# Designing a nanobody against a DUF1893 domain protein, edit by edit

The target is a DUF1893 domain-containing protein from the bacterium Gudongella; DUF marks a domain of unknown function. The sequence used may be just one domain of it.

Target sequence: MDKLGIAKKYLYDNDLKLVVMKDGIPLAISTDRGIKPVYDVYTKELHHLEGAYIADRVTGKAAAMLLSEAGIKGIYTDLISDAAIEILEQYPILVEYKKRVPYILNREGNDMCPIEKISRRVDDVEGLIKGIEEFFVQVGTTRRGAR

The binder is a nanobody, a single antibody domain that reaches its target mainly through three loops, the CDRs.

Starting nanobody: QVQLQESGGGLVQAGGSLTLSCAVSGLTFSDVLMGWFRQAPGKEREFVAAIRTSSGVAYYTDSVKGRFTISRDNAKNTVFLQMNSLKPEDTAVYYCAADPSSSAIWTTRVEAYDYWGQGTQVTVSS

The predicted pose of the binder on its target:
């Protein structure tokens, strides 16, 4: 089983929302939805992300920007947006997904995901991080690990 | 000053049970990632289990899954590790660790935890 397949299997076998694998070892995992897990992996584990394999459930533009900047080797995800693919294709990253959509929807399915909207208005990772952090303040930042 | 104090270690025969406790002071316990690690003689410290105190959601390394249970009591600022069906290979010094940073991830890396207890010895005789 290739390294991306190992990450994918680990995600499903353990009912996770995010897995960061390097050399068959899960360096970080999450059961939380949304951008917070990827944001935390980027800000806390950046130096360990180079060459890592990611298994995710929902990957939008923001996640793609952070993970490609971190130098990951591959990503599997259940759902990916067009903009996320465009970002990842600019890097030597193996990309596998179950379903592709024009953009990520909010939880109610009636509008674009707020983070997807933010990512479309920024030019780089610095602006993205600021936008995500402002979003966390706006929605009540004491809800760690929950969305 | 943050302090983590493990207790409950000892000598037990294979197949037996032990409960480890970790009393925590000097940090806000309501939302912290608490972990148990162990170090066998001549080996590196390795991840055993972790719990997010806010939700009670736990994650376990494969070798202890189904035998060990991590839990917490937020009123007492205490984390527990219930160890059942103990094997000689579970013999190690067990360490409690804390990562108080705001986070949606469980990390298995020793270096990601800021605070550590002194450890408690668990010895499983065959």
């Amino acid at each position: 089983m290739d390294k991306l397949g190992i990450a994918k299997k680990y995600l499903y076998d353990n009912d996770l929302k995010l897995v960061v694998m390097k050399d068959g070892i899960p360096l970080a995992i999450s059961t939380d939805r949304g951008i917070k897990p990827v944001y935390d992996v980027y800000t806390k584990e950046l130096h360990h992300l180079e060459g890592a394999y990611i298994a995710d459930r929902v990957t939008g533009k923001a996640a793609a920007m952070l993970l490609s900047e971190a130098g990951i080797k591959g990503i599997y995800t259940d759902l990916i947006s067009d903009a996320a693919i465009e970002i990842l294709e600019q890097y030597p990253i193996l990309v596998e997904y179950k379903k592709r959509v024009p953009y990520i929807l909010n939880r109610e399915g009636n509008d674009m995901c707020p983070i997807e909207k933010i990512s479309r208005r920024v030019d780089d990772v610095e602006g993205l991080i600021k936008g995500i952090e402002e979003f966390f303040v706006q929605v009540g930042t004491t809800r760690r690990g929950a969305r | 000053q943050v302090q983590l104090q493990e207790s409950g270690g000892g000598l037990v025969q294979a197949g037996g049970s032990l409960t480890l406790s970790c009393a925590v002071s000097g940090l806000t316990f309501s939302d912290v990632l608490m972990g148990w690690f162990r170090q066998a003689p001549g080996k590196e410290r390795e991840f055993v289990a972790a719990i997010r105190t806010s939700s009670g959601v736990a994650y376990y390394t494969d070798s202890v899954k189904g035998r060990f249970t991590i839990s917490r009591d937020n009123a007492k600022n205490t984390v527990f590790l219930q160890m059942n069906s103990l094997k000689p290979e579970d013999t190690a010094v067990y360490y409690c660790a804390a990562d108080p940073s705001s986070s949606a991830i469980w990390t298995t890396r020793v270096e990601a935890y800021d605070y550590w207890g002194q450890g408690t010895q668990v010895t499983v005789s065959s």

Residues are numbered sequentially along each chain. Every structure and every verdict below was computed from a modelled interface, not measured at the bench.

The site combines a target strand, P26 to S30, with a helix running from K36 to H48. Y10 and N14, on another helix, sit at the edge. The strand offers backbone hydrogen bonds and some greasy surface, while the helix carries charge, notably K44 and E45.

In the starting model, the binder's long CDR3 does most of the work. D99 forms a salt bridge with target K44, and R109 forms one with target E45. Between them, W106 pairs backbone to backbone with target I29. From CDR2, Y59 reaches target Y10 and I29. This was the first current lead, and each design below edited whichever lead stood at the time.

## Along CDR3, from D99 to A112

The first edit was T to Y at position 107, in CDR3, on the target: probable impairment, and a large one. In the lead, T107's side chain hydrogen-bonded to the backbone of target L27. With tyrosine, the model gave no trustworthy placement. Tyrosine is much bulkier, so it may not have fitted beside the neighbors it had here. The starting design remained the lead.

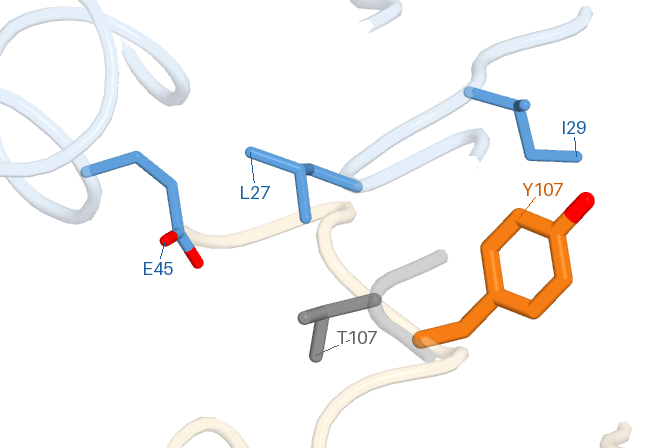
T to Y at position 107, modelled on the earlier design's pose: old side chain gray, new one orange, and target L27, I29 and E45 blue. Each close-up shows one of several predicted models, with close polar atoms joined by dashes; a bond that most other predictions lack is treated as absent in the text.

Consider S to F at position 102 together with A to L at position 112, both in CDR3. Relative to the current lead, the affinity of this binder for the target was predicted to be much lowered. S102 had made only light contact with target K36 and D40, and A112 with target E45. Neither replacement settled into a reliable position. Both edits add greasy bulk near charged residues, a plausible cause, but the pair can't be separated. The lead was unchanged.

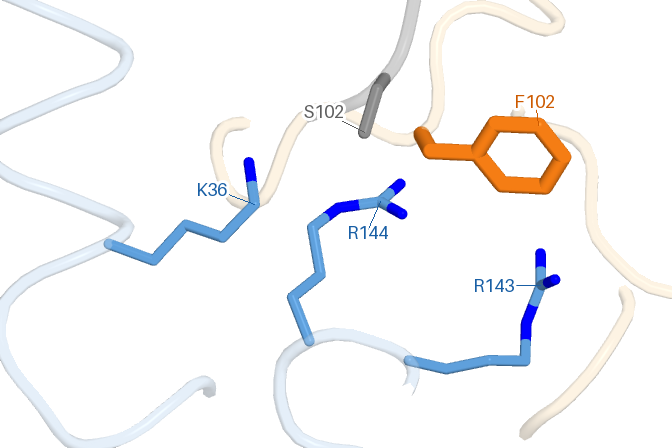
S to F at position 102, shown with target K36, R143 and R144.

With D to N at position 99 in place, the binder appeared, by prediction, to underperform the current lead by a wide margin. D99 had held target K44 in a salt bridge. Asparagine is close to aspartate in size but carries no charge, and the modelled contact was no longer dependable. The likely reason is the lost charge attraction. D99 stayed.

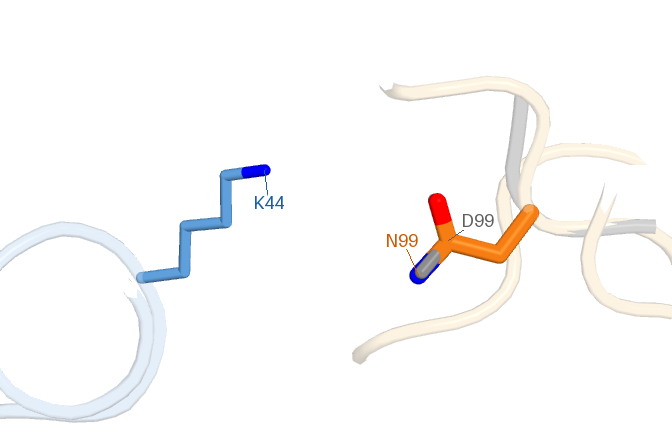
D to N at position 99, shown with target K44.

## CDR2 and the serines of CDR3

The next design paired Y to T at position 59, in CDR2, with S to H at position 103, in CDR3. On the target: probable impairment, again large. Y59 had hydrogen-bonded to target Y10 and rested against Y10 and I29, while S103 lay lightly near K36, D40 and K44. Neither new side chain found a confident place. Threonine is too small to replace tyrosine's aromatic surface, which may have contributed, though histidine's share is unknown. Neither edit was kept.

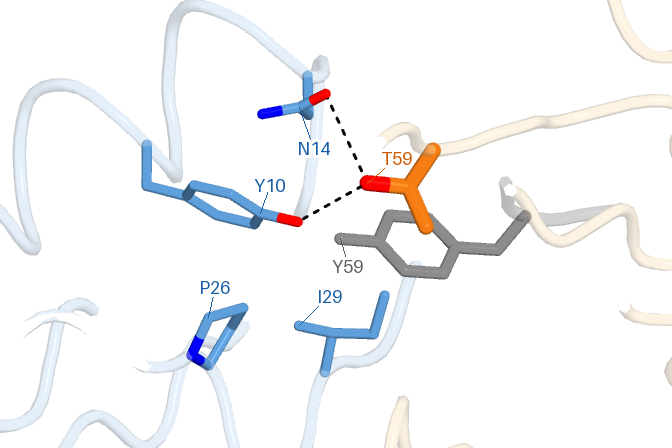
Y to T at position 59, shown with target Y10, N14, P26 and I29.

Consider Y to G at position 59 with S to T at position 101, in CDR3. Relative to the current lead, the binder's affinity for the target was predicted to be far lower. Glycine has no side chain, so everything Y59's ring offered to target Y10 and I29 was gone. S101 had hydrogen-bonded to target K44, and threonine there had no reliable pose. The loss of the ring is the more obvious suspect, but the two edits were not tested apart. The starting design still led.

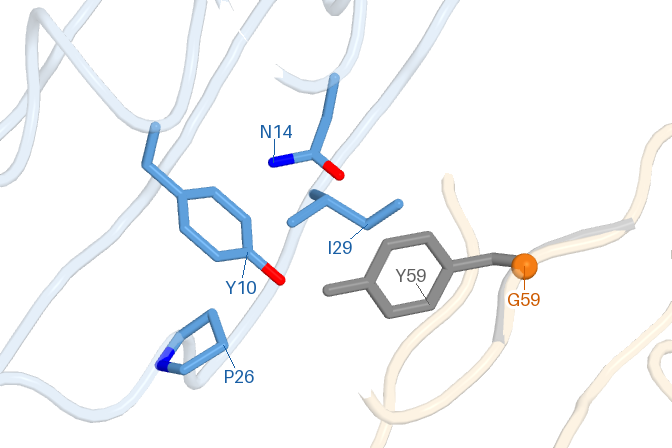
Y to G at position 59, modelled on the earlier design's pose, with target Y10, N14, P26 and I29.

With S to Y at position 103 in place, the binder appeared to underperform the current lead, and the predicted gap was large. The original serine sat lightly against target K36, D40 and K44, and tyrosine could not be placed there with confidence. Its size is the likeliest problem at a spot that had held a small side chain. S103 was retained.

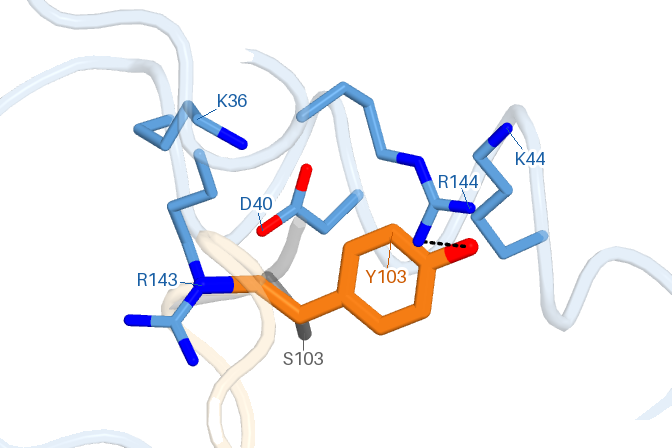
S to Y at position 103, shown with target K36, D40, K44, R143 and R144.

## The core of CDR3, positions 104 to 112

The next design combined A to H at position 104 with R to D at position 109, both in CDR3. On the target: probable impairment, and a severe one. A104's backbone had hydrogen-bonded to target S30 and D40, and its small side chain nestled against D32, K36 and P37. R109 had paired with target E45 and hydrogen-bonded to H48. Aspartate reverses the charge, setting negative against negative at E45, which probably hurt. How much histidine added can't be told. Both original residues stayed.

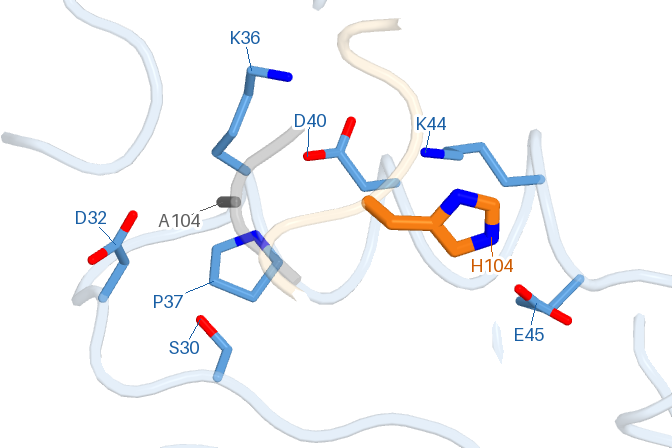
A to H at position 104, modelled on the earlier design's pose, with target S30, D32, K36, P37, D40, K44 and E45.

Consider W to I at position 106 together with T to Y at position 107, side by side in CDR3. Relative to the current lead, the affinity of this binder for the target was predicted to be greatly raised. I106 kept the backbone pairing with target I29 and still packed against it. Y107 gave up the threonine's hydrogen bond to L27 but lay across A28, K44 and E45. Nearby, I105 gained contact with A28, and A112's backbone now hydrogen-bonded to K44. Some contacts disappeared, including S101's hydrogen bond to K44.

T107Y alone had fared badly, so its success here depended on the company of I106; perhaps the smaller isoleucine made room. W106I was never tested alone. Both edits were carried forward in a new current lead.

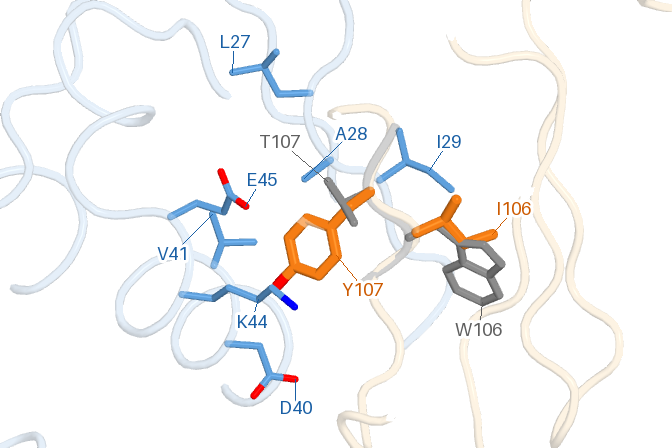
W to I at position 106 and T to Y at position 107, shown with target L27, A28, I29, D40, V41, K44 and E45.

With I to T at position 105 and A to G at position 112 in place, the binder appeared to underperform the new lead by a wide predicted margin. I105 had packed against target A28, P37 and V41. Threonine instead hydrogen-bonded to S30 and touched little else. G112 lost the backbone hydrogen bond to K44, and contacts from binder K65 and R109 weakened too. Trading a greasy side chain for a polar one is a reasonable explanation, but glycine may share the blame. The I106 and Y107 lead held.

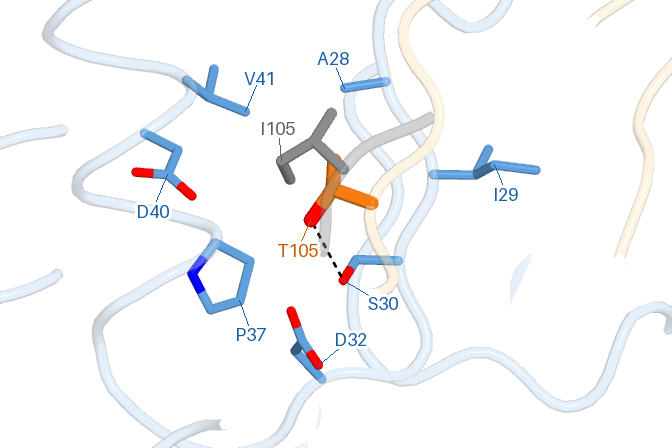
I to T at position 105, shown with target A28, I29, S30, D32, P37, D40 and V41.

T to I at position 108, in CDR3, on the target: probable impairment, of plain rather than dramatic size. Both residues kept the backbone pairing with target L27. What went missing was the threonine side chain's hydrogen bond to the backbone of P26, replaced by greasy contact with P26. Isoleucine's side chain cannot hydrogen-bond, which probably explains the drop, even though A104 regained some backbone bonds. T108 was kept.

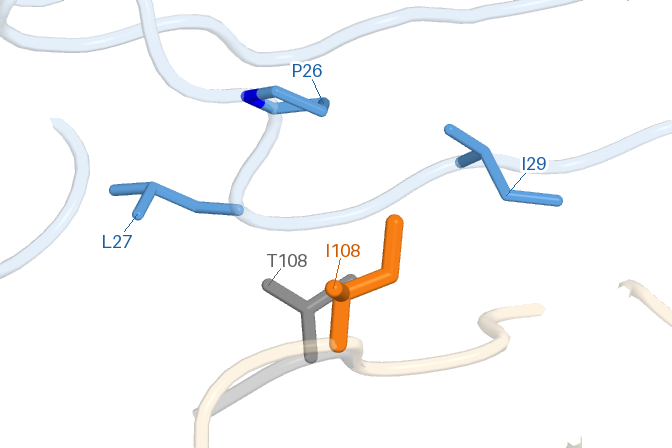
T to I at position 108, shown with target P26, L27 and I29.

## Back to D99 and S103

Consider D to L at position 99. Relative to the current lead, the affinity of this binder for the target was predicted to be much lowered. The lead still had the salt bridge from D99 to target K44. Leucine is uncharged and greasy, so it could not replace that bond, and its modelled placement was unreliable. D99 remained.

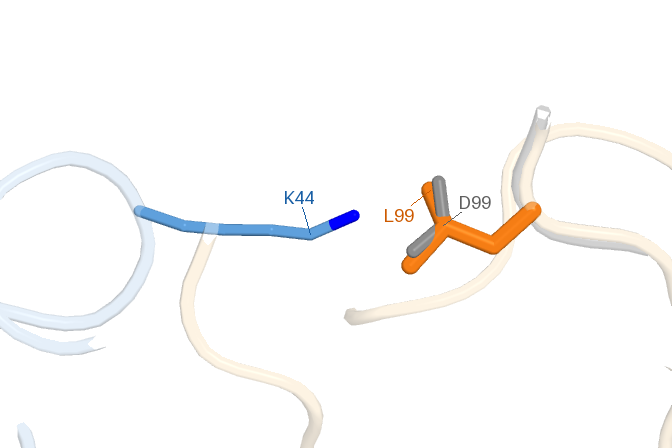
D to L at position 99, modelled on the earlier design's pose, with target K44.

With S to G at position 103 in place, the binder appeared to underperform the current lead, again by a large predicted margin. In this lead, S103 hydrogen-bonded to target D40. Glycine has no hydroxyl to make that bond, and it also makes a loop more flexible; the missing hydroxyl is the simpler inference. The serine stayed.

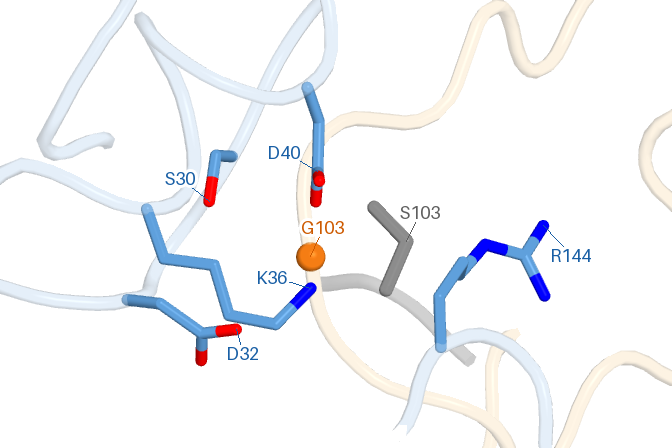
S to G at position 103, shown with target S30, D32, K36, D40 and R144.

D to H at position 99, on the target: probable impairment, and a large one. Histidine can hydrogen-bond, but it lacks aspartate's negative charge and so offers target K44 no salt bridge. The model could not place it with confidence. Once more, D99 was kept.

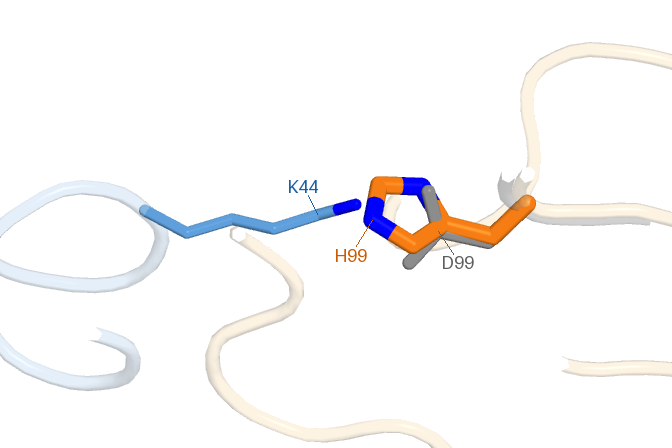
D to H at position 99, modelled on the earlier design's pose, with target K44.

## Positions 104 to 107

Consider I to F at position 105 with I to L at position 106. Relative to the current lead, the affinity of this binder for the target was predicted to be far lower. I105 had packed against target A28, P37 and V41, while I106 paired with and packed on I29. All four side chains are greasy, so greasiness alone was not enough. A difference in shape may matter, but the model gave no firm pose to show how. Both isoleucines stayed.

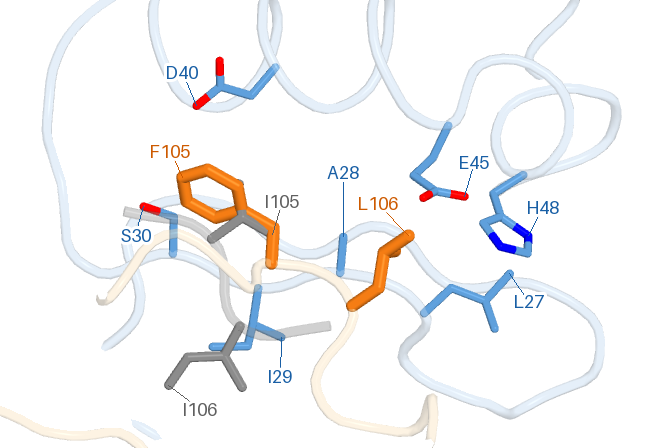
I to F at position 105 and I to L at position 106, shown with target L27, A28, I29, S30, D40, E45 and H48.

With Y to E at position 107 in place, the binder appeared to underperform the current lead, and the predicted loss was large. Y107 had lain against target A28, K44 and E45. Glutamate has no ring to cover them and brings a negative charge near E45, likely an unwelcome pairing. Y107 held its place.

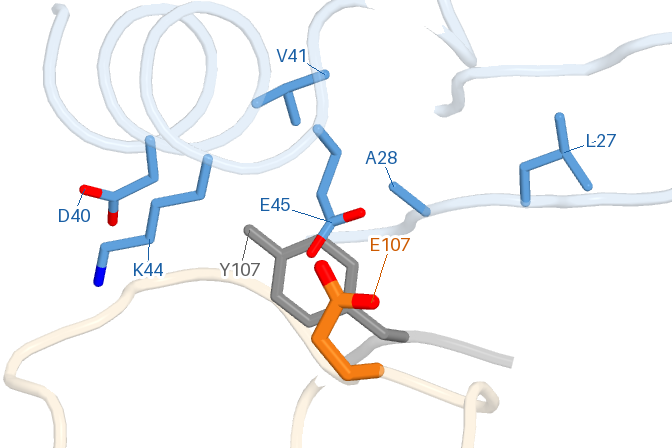
Y to E at position 107, shown with target L27, A28, D40, V41, K44 and E45.

The next design joined S to A at position 54, in CDR2, with Y to H at position 107. On the target: probable impairment, large once more. S54 had only grazed target R144, and alanine made no lasting contact. H107 stayed near K44 and E45, even gaining a hydrogen bond to E45, but lost A28. Histidine's smaller ring may cover less, yet the contacts don't fully account for so large a drop. Neither edit was adopted.

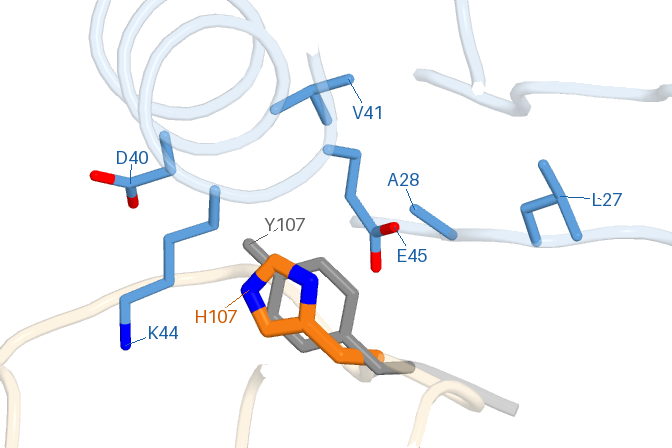
Y to H at position 107, shown with target L27, A28, D40, V41, K44 and E45.

Consider A to S at position 104. Relative to the current lead, the affinity of this binder for the target was predicted to be raised, by a plain margin. A104 had rested against target D32. Serine kept that contact and added a hydrogen bond to S30. It is only slightly larger than alanine but polar, which probably suits this spot. The edit was carried forward, making this the new current lead.

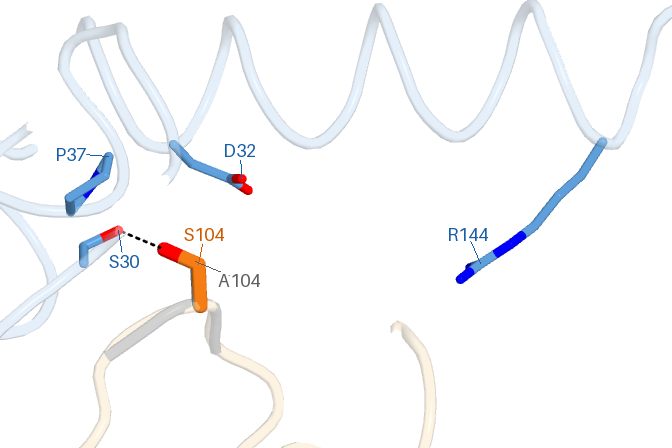
A to S at position 104, shown with target S30, D32, P37 and R144.

That design finished as the overall best, predicted to be far better than the start. It differs by three edits: A104S, W106I and T107Y.

Final nanobody: QVQLQESGGGLVQAGGSLTLSCAVSGLTFSDVLMGWFRQAPGKEREFVAAIRTSSGVAYYTDSVKGRFTISRDNAKNTVFLQMNSLKPEDTAVYYCAADPSSSSIIYTRVEAYDYWGQGTQVTVSS

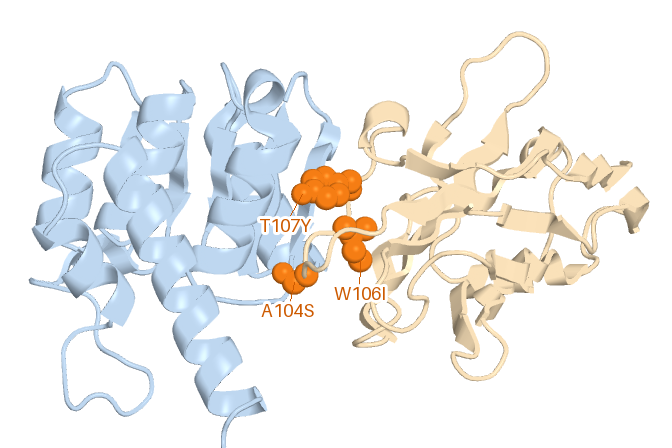
The whole final complex, with the target pale blue, the binder pale orange, and the side chains changed from the start as orange spheres.

## What this target wants from a binder

The predictions favor a CDR3 that pairs with the target's strand while its ends answer the charges on the helix. At position 99, they favor aspartate facing target K44: asparagine, leucine and histidine all fell far behind. At 109, arginine suits target E45, though its only replacement, aspartate, was tested alongside another edit.

Between those ends, small polar side chains look best at 103 and 104. Serine at 103 outperformed both glycine and tyrosine, and serine at 104 improved on alanine. Threonine at 108 is favored for its side-chain bond to the P26 backbone.

Isoleucine at 105 and 106, followed by tyrosine at 107, forms the greasy center against A28, I29, P37 and V41. The gain at 106 and 107 came as a pair, and tyrosine at 107 failed beside the original tryptophan, so these positions are best designed together. Evidence against other residues at 105 also comes only from paired edits.

In CDR2, tyrosine at 59 appears worth keeping for target Y10 and I29, with the same caution. The predictions advise against removing charge at 99, adding bulk at 103, or putting a negative charge near E45.